Nanobody mutations against toxin Y4kP

The target is toxin Y4kP from Hyphomicrobiales: MSDRRIRWTLRALRRLDEIGAHIEQDNPAAAARVISRIVSAADMLVEQPAIGRVGRIKGTREAVLSDISYIIAYRVGRDIEILTIIHTSRRWPSAL

The starting nanobody, numbered sequentially along the chain like the target, is: QVQLVESGGGLVQTGDSLRLSCAASGRIFSFMVKGWFRQAPGKERELVAAITRDGLTTYYADFAKGRFTISRDNAKNMLYLRMSSLKPEDTAVYYCAAGLKADGVDYEDNYNYWGQGTQVTVSS

A model of the two together, with the target as the first chain:
Amino acid sequence: MSDRRIRWTLRALRRLDEIGAHIEQDNPAAAARVISRIVSAADMLVEQPAIGRVGRIKGTREAVLSDISYIIAYRVGRDIEILTIIHTSRRWPSAL
Amino acid sequence: QVQLVESGGGLVQTGDSLRLSCAASGRIFSFMVKGWFRQAPGKERELVAAITRDGLTTYYADFAKGRFTISRDNAKNMLYLRMSSLKPEDTAVYYCAAGLKADGVDYEDNYNYWGQGTQVTVSS
């Protein structure tokens, strides 16, 4: 039996690190909570791949984490591909 | 952006203890599966020990059980490997590695970042 897995793109990994580093400047404990929240939410997409809305970019979906103001942009295929993490106040990328 | 740097290797005698350290840049390291791998001359790289993202579960290769201890310090962004009762067979380059994938802790392809390695040499 083939298991669906999470694949983190290089862009998504860089975004996680940027988010953590940015928040940590003012509040290290908040950085840990936000990163943990994002990673946990991404892990749950294996179980519920369709829980996110249809994304603004063709072929993508968006899991909205309104409690922390972040959106996980992802693609559902053989695996769940995490494309990037976007703060809700930032301009949406033109391509993923 | 995550960079891993190992230290603490060296030349020791059979029966000695040694502690390896891995210093990481980038805060995401604290949320990753972390592991130590080793590669002896002429052999494939193999898992020594790993610790899960939440830090609650550790894994050890059979040769390491009872002799080696993996630990982490999230505040300092560090990973450690305490090695005791060292044998000549433990001679290898030891690598720090980190990844976001939760499964297959012994599969090196699941790790996103790797250090350059530190040499441990155990003489008879």
């Amino acid at each position: 039996m083939s298991d669906r897995r999470i694949r983190w793109t290089l862009r998504a990994l860089r975004r996680l690190d940027e988010i953590g580093a940015h928040i940590e400047q003012d509040n290290p404990a908040a950085a840990a909570r936000v990163i943990s929240r994002i990673v946990s939410a991404a892990d749950m997409l294996v179980e519920q791949p369709a829980i996110g809305r249809v994304g603004r970019i063709k072929g993508t979906r968006e899991a909205v984490l309104s409690d922390i103001s972040y959106i996980i942009a992802y693609r559902v295929g053989r695996d769940i591909e995490i494309l990037t993490i976007i703060h809700t106040s930032r301009r949406w990328p033109s391509a993923l | 952006q995550v960079q891993l740097v190992e230290s603490g290797g060296g030349l020791v005698q059979t029966g000695d203890s040694l502690r390896l350290s891995c210093a990481a840049s980038g805060r995401i390291f604290s949320f990753m599966v972390k592991g130590w791998f080793r590669q002896a001359p002429g052999k494939e790289r193999e898992l020594v020990a790993a610790i899960t993202r939440d830090g609650l579960t550790t894994y050890y290769a059979d040769f390491a059980k009872g002799r080696f201890t993996i630990s982490r310090d999230n505040a300092k962004n560090m990973l450690y490997l305490r090695m005791s009762s060292l044998k000549p067979e433990d001679t290898a380059v030891y690598y720090c590695a980190a990844g976001l994938k939760a499964d297959g802790v012994d599969y090196e392809d699941n790790y996103n970042y790797w250090g350059q390695g530190t040499q441990v040499t155990v003489s008879s």

All structures and outcomes here come from computer prediction rather than laboratory measurement.

Q: What does F31Y, in the nanobody's CDR1, do in the first trial?

A: Predicted binding is essentially unchanged. Phe31 rests against the target's helical residues Ala32 and Ile35. Tyrosine keeps those contacts, reaches target Ala31 and hydrogen-bonds to target Glu24. Either ring seems to fit, and the added bond brings no clear gain. The starting sequence remains the working design.

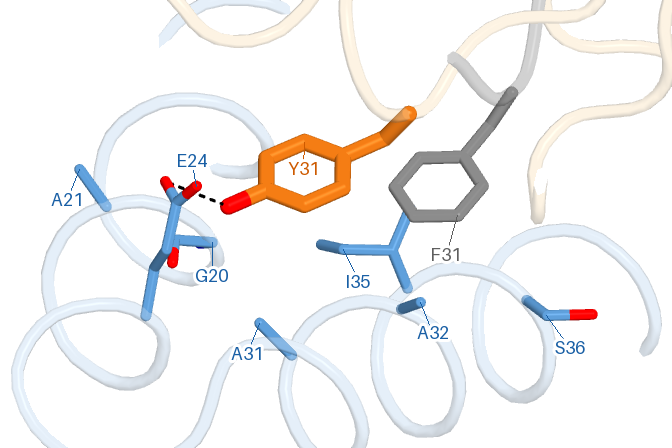
F31Y near Glu24, Ala32 and Ile35, with the old side chain gray, the new one orange and target residues blue. These views use one predicted model apiece and draw its polar contacts as dashes; the text goes by what most predictions agree on, which may be fewer bonds.

Q: How does I28E, also in CDR1, fare?

A: It is predicted to impair binding. Ile28 lies against target Leu16 and Asp17, whereas the glutamate variant cannot be placed reliably. A negative charge probably suits neither the hydrophobic leucine nor the acidic aspartate. Ile28 stays.

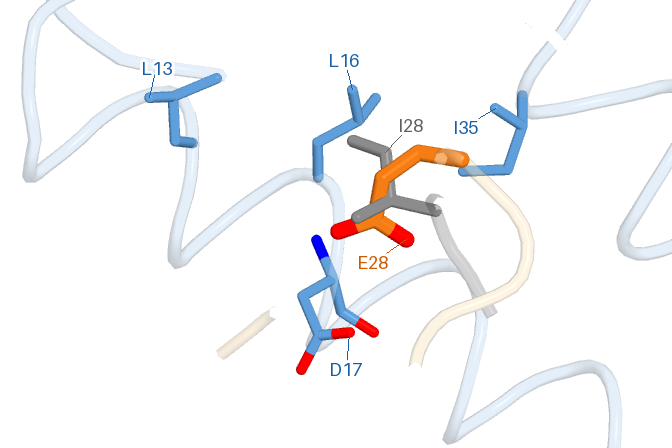
I28E with target Leu13, Leu16, Asp17 and Ile35.

Q: What is the effect of G26H in CDR1?

A: Predicted binding is reduced, and the mutation is dropped. Gly26 only grazes target Asp17, and with histidine the binding position becomes uncertain. The loop may need glycine's small size or backbone freedom, though so light a contact does not establish the cause.

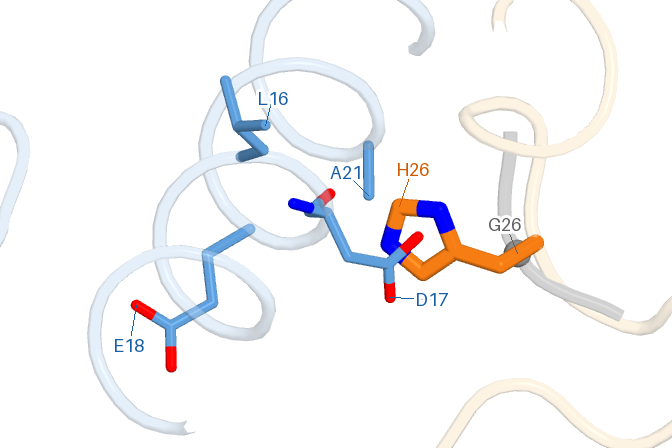
G26H laid onto the earlier design's pose, near target Asp17 and Ala21.

Q: What happens when G26T+L100F changes CDR1 and CDR3 together?

A: The variant is a poorer predicted binder and is set aside. Leu100 normally nestles against target Trp8 and Leu13, but no dependable arrangement emerges for the mutant. A rigid ring might fit that hydrophobic patch badly, or losing Gly26 might be responsible.

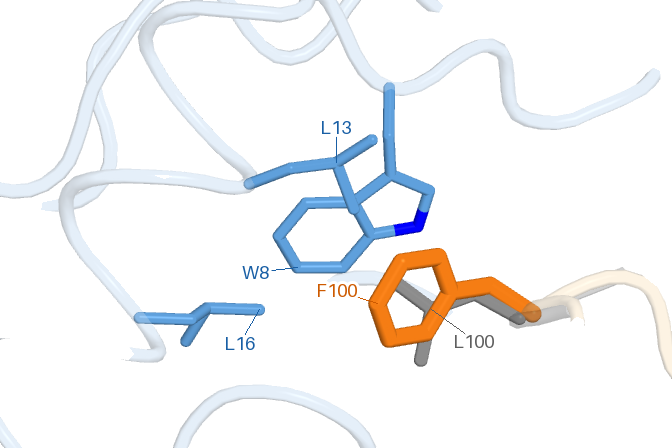
L100F laid onto the earlier design's pose, beside target Trp8, Leu13 and Leu16.

Q: How does I28A+L100F compare with the working design?

A: It is computed to be unfavorable, so neither mutation is kept. Alanine removes much of the side chain that meets target Leu16 and Asp17, while phenylalanine adds bulk by target Trp8. The complex is too uncertain to show which matters more.

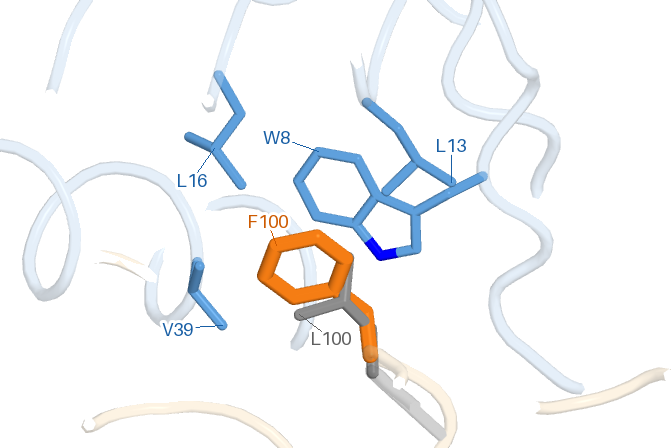
L100F among target Trp8, Leu13, Leu16 and Val39.

Q: What comes of G26Y+I28Y?

A: The pair is predicted to diminish binding and is discarded. Two large rings replace a glycine and an isoleucine that both border target Asp17. Crowding against that helix is plausible, but there is no reliable structure to confirm it.

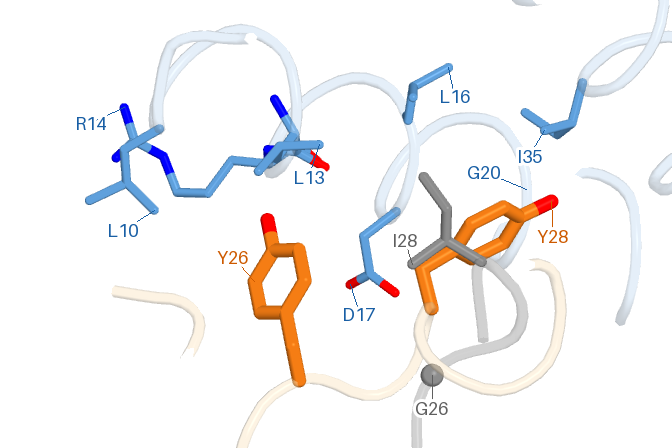
G26Y+I28Y near target Leu13, Leu16, Asp17 and Gly20.

Q: What does the trial of G26K+Y113P show?

A: Predicted binding is reduced, and the working design stands. Lysine could in principle pair with target Asp17, yet no convincing complex forms. Proline also removes CDR3 Tyr113, which brushes target Leu13, and constrains the backbone, so either mutation could contribute.

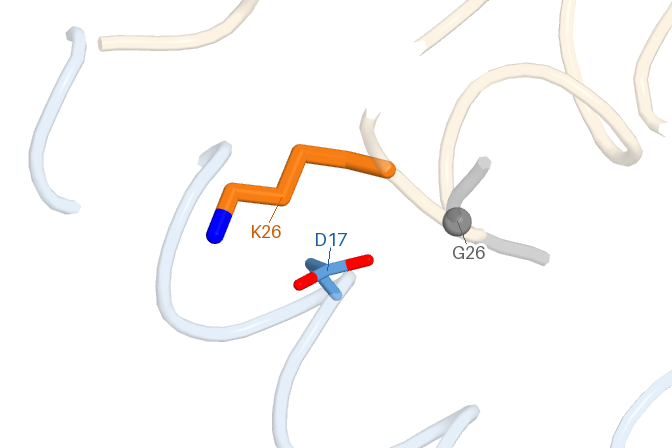
G26K beside target Asp17.

Q: What is the result of D103T in CDR3?

A: It is predicted to improve binding. Neither aspartate nor threonine keeps a consistent contact with the target in this comparison, so the contacts do not explain the gain. An indirect effect on the loop is possible. D103T enters the working design.

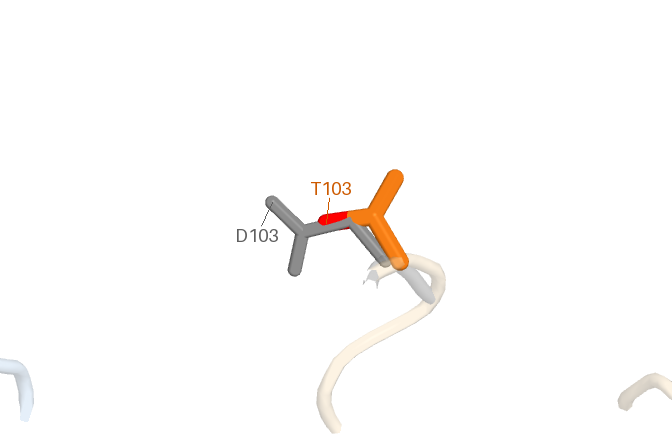
D103T with the old binder laid onto the new pose, where no target residue is close enough to be drawn.

Q: What does L100K do to this working design?

A: It is predicted to diminish binding sharply. Leu100 now touches target Trp8, Leu13, Leu16 and Val39, and the lysine variant has no trustworthy placement. Burying a charge among these hydrophobic residues is probably costly. Leu100 stays.

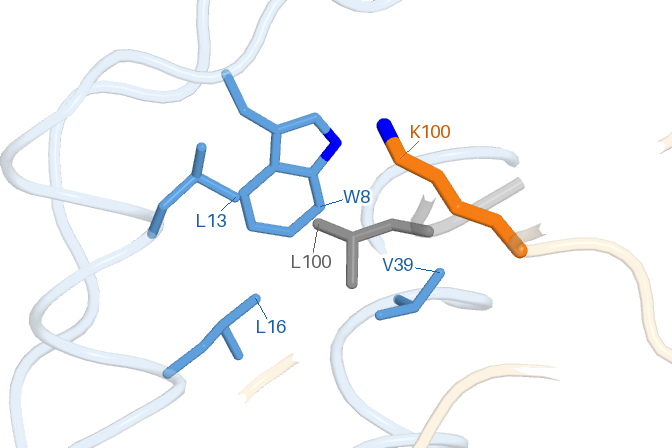
L100K facing target Trp8, Leu13, Leu16 and Val39.

Q: How does I28L+N110S, spanning CDR1 and CDR3, fare?

A: The variant is a better predicted binder. Leu28 keeps isoleucine's packing against target Leu16 and Asp17 and also reaches target Ile35. Ser110, like the asparagine before it, only skims target Arg5. The backbone hydrogen bonds from nanobody residues 27 and 28 to Asp17 disappear, but Arg27 now lies against that aspartate, forms a salt bridge with it and hydrogen-bonds to its backbone. Phe31 loses target Ala31, and Leu100 loses target Val39.

A better-seated CDR1 may explain the gain, although neither mutation is tested alone. Both join the working design.

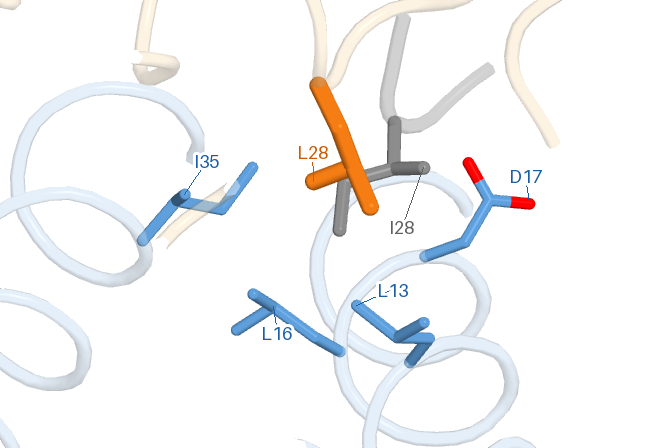
I28L with target Leu13, Leu16, Asp17 and Ile35.

Q: What follows from F31W+T103D?

A: Predicted binding is greatly reduced. Trp31 keeps target Ala32 and Ile35 but trades Ser36 for Gly20. Arg27 loses its salt bridge and packing with target Asp17, and the earlier CDR1 backbone bonds return, suggesting that the larger ring shifts the loop. However, T103D also undoes a favorable mutation and loses threonine's faint contact with target Arg4 and Arg5, so tryptophan cannot take all the blame. Neither is kept.

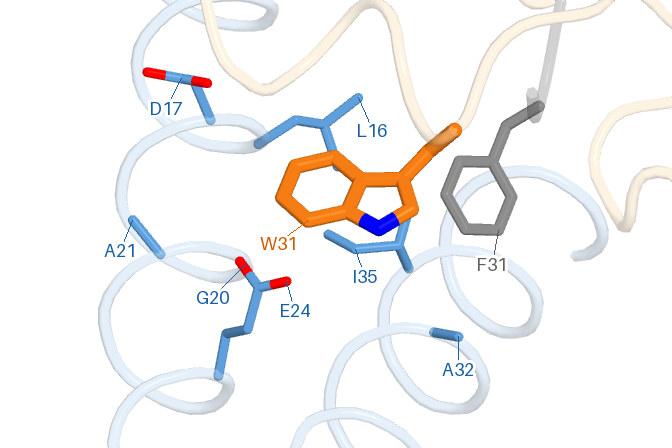
F31W near target Asp17, Gly20, Ala32 and Ile35.

Q: What happens with R27H+R53Y, in CDR1 and CDR2?

A: The pair is computed to be strongly unfavorable and is dropped. Arg27 forms salt bridges with target Asp17 and Glu24, while the shorter, mostly neutral histidine offers only hydrogen bonds to them and contact with target Ala21. Arg53 rests on target Val39 and pairs with Asp43, but tyrosine makes no lasting contact. Nanobody Lys101 also loses target Ile6, while Gln1 gains a backbone bond to Asp17. The lost charge pairs are the likely cause, though their shares are unknown.

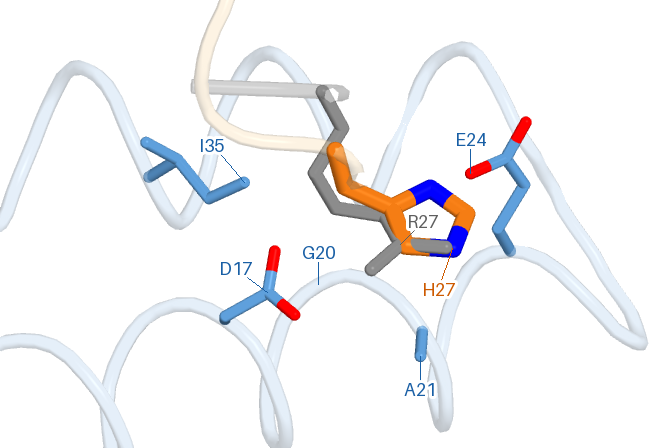
R27H beside target Asp17, Gly20, Ala21 and Glu24.

Q: How does L28F perform?

A: It is a much poorer predicted binder. Leu28 fits against target Leu16, Asp17 and Ile35, whereas phenylalanine leaves the docking unresolved. Since both are hydrophobic, shape probably matters: the site seems to suit a branched aliphatic chain better than a broad ring. Leu28 stays.

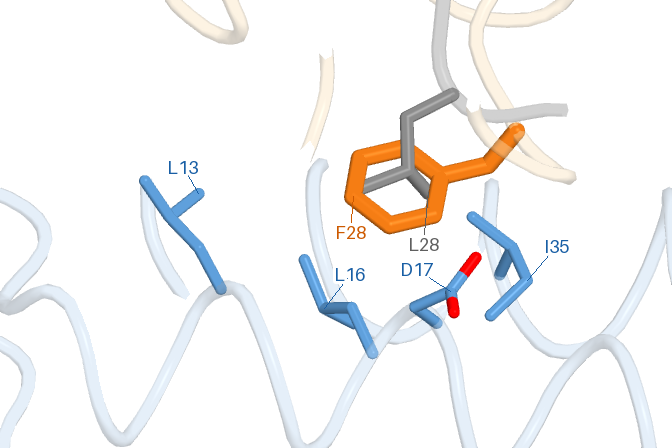
L28F among target Leu13, Leu16, Asp17 and Ile35.

Q: What is the outcome of L28Y+L100F?

A: It is predicted to impair binding severely and is not adopted. Rings replace the leucines that meet target Leu16 and Ile35 on one side and Trp8 and Leu13 on the other, and no reliable complex results. Given L28F, the ring at position 28 could suffice, so this says little about Phe100 itself.

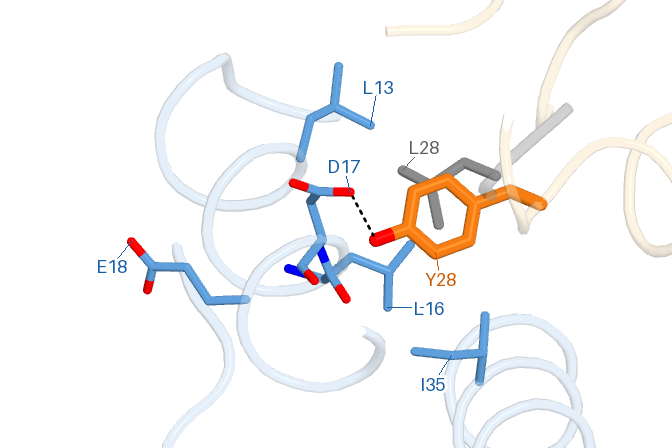
L28Y near target Leu16, Asp17 and Ile35.

Q: What does L28K+A102H do?

A: Predicted binding is greatly reduced, and both mutations are discarded. Lysine brings a charge toward target Leu16 and Ile35, which nearby Asp17 may not offset. Histidine adds bulk where CDR3 Ala102 sits against target Asp43. With the arrangement uncertain, the two effects cannot be separated.

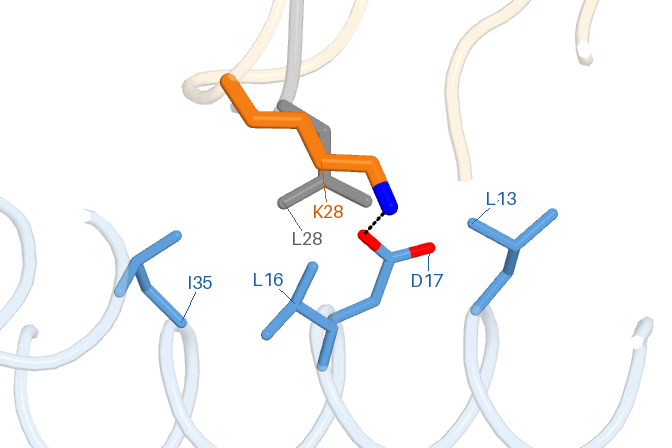
L28K with target Leu16, Asp17 and Ile35.

Q: How does L28Y+F31Y compare with the working design?

A: It is computed to be highly unfavorable and is left behind. Leu28 and Phe31 both touch target Ile35, and the double tyrosine variant finds no convincing fit. F31Y alone is neutral in the starting design, while L28F has a large predicted cost, so Tyr28 is the likelier cause.

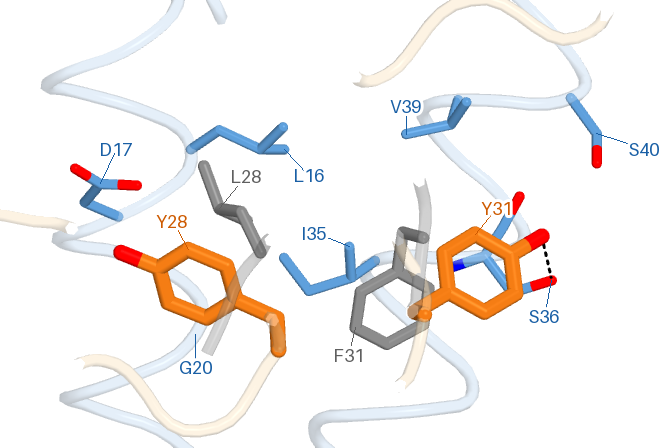
L28Y+F31Y near target Leu16, Asp17, Ile35 and Ser36.

Q: What comes of F31K+Y113S?

A: The pair is predicted to diminish binding markedly and is not kept. Phe31 covers target Ala32, Ile35 and Ser36, and Tyr113 now leans on target Leu13. Replacing both rings with polar side chains probably sacrifices hydrophobic packing, although the new contacts cannot be modelled reliably.

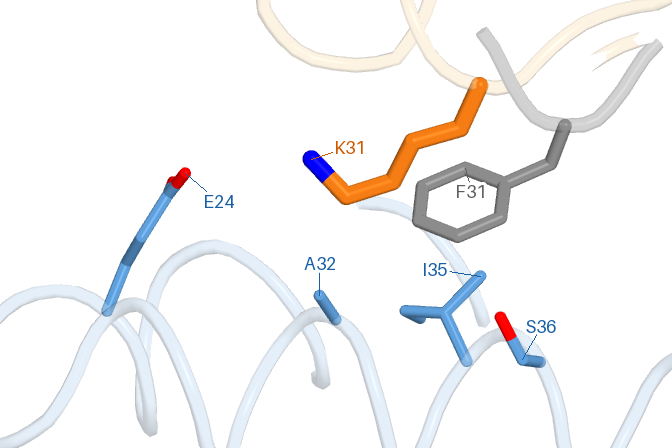
F31K near target Glu24, Ala32, Ile35 and Ser36.

Q: What is the effect of F31V?

A: The variant is a far poorer predicted binder. Valine still touches target Ile35 but loses phenylalanine's contacts with Ala32 and Ser36. A new hydrogen bond from nanobody Arg53 to target Ser40 does not compensate. The position seems to need a ring's reach as well as hydrophobicity, and Phe31 stays.

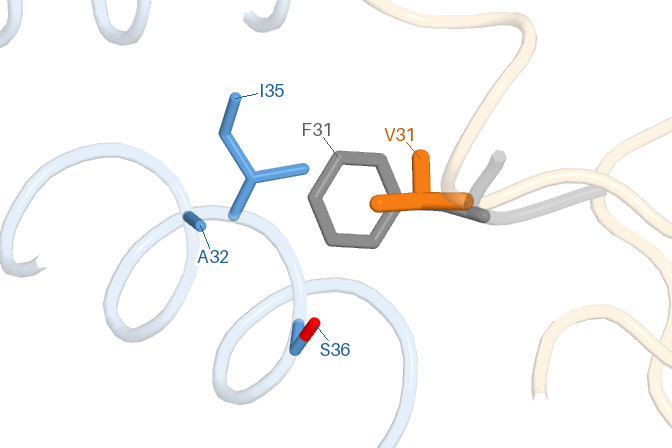
F31V beside target Ala32, Ile35 and Ser36.

Q: What does K101P+D106E, both in CDR3, do?

A: It is predicted to boost binding greatly. Lys101 rests against target Ile6 but holds its positive charge close to target Arg5. Proline removes that like-charge pairing, only brushes Ile6 and may stiffen the loop. Residue 106 has no persistent target contact before or after, while Leu100 trades target Leu13 for Val39. Relief of repulsion is a plausible reason, but the trial does not isolate K101P. Both mutations are carried forward.

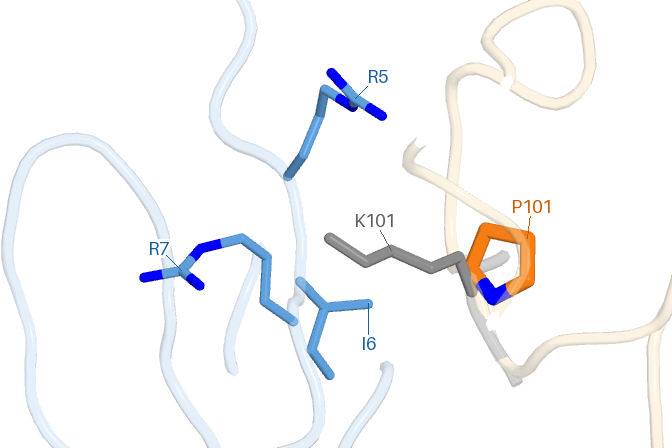
K101P near target Arg5, Ile6 and Arg7.

The best design overall carries I28L+K101P+D103T+D106E+N110S. It is a much better predicted binder than the start, and its interface is modelled with confidence.

Its sequence is: QVQLVESGGGLVQTGDSLRLSCAASGRLFSFMVKGWFRQAPGKERELVAAITRDGLTTYYADFAKGRFTISRDNAKNMLYLRMSSLKPEDTAVYYCAAGLPATGVEYEDSYNYWGQGTQVTVSS

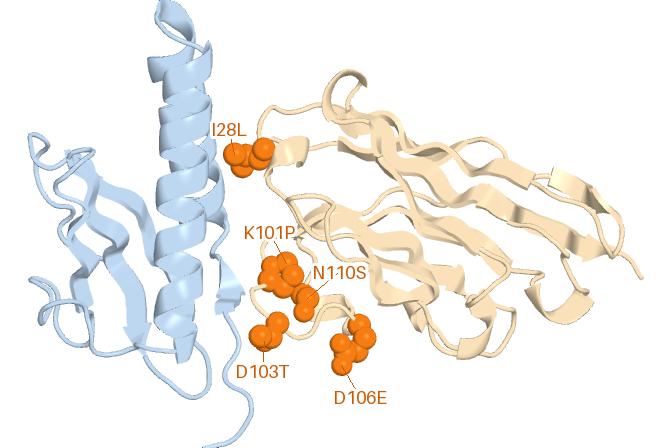
The final complex, with the target pale blue, the nanobody pale orange and side chains that differ from the start as orange spheres.

Against this target, the predictions favor closely fitted hydrophobic side chains flanked by complementary charges. In CDR1, they favor a medium-sized branched residue at position 28, with leucine meeting target Leu16, Asp17 and Ile35. Position 31 suits phenylalanine over target Ala32 and Ile35, with tyrosine tolerated in the starting design. In CDR3, Leu100 covers target Trp8 and Val39, while Asn112 and Tyr113 lie against target Leu13.

Around this core, the modelled interface pairs nanobody Arg27 with target Asp17 and Glu24, and Arg53 with target Asp43, beside the small Ala102 of CDR3. Target Arg5 receives packing from Tyr107, a salt bridge from Asp109 and a hydrogen bond from Ser110. The predictions also favor threonine over aspartate at nanobody position 103, and Pro101 together with Glu106, which leaves no lysine beside Arg5.

They argue against rings or charges at nanobody position 28, valine at 31, lysine at 100 and replacing both interface arginines together. Every variant that replaces Gly26 or carries Phe100, Trp31 or Lys31 also has reduced predicted binding, though of these mutations only G26H is tested alone.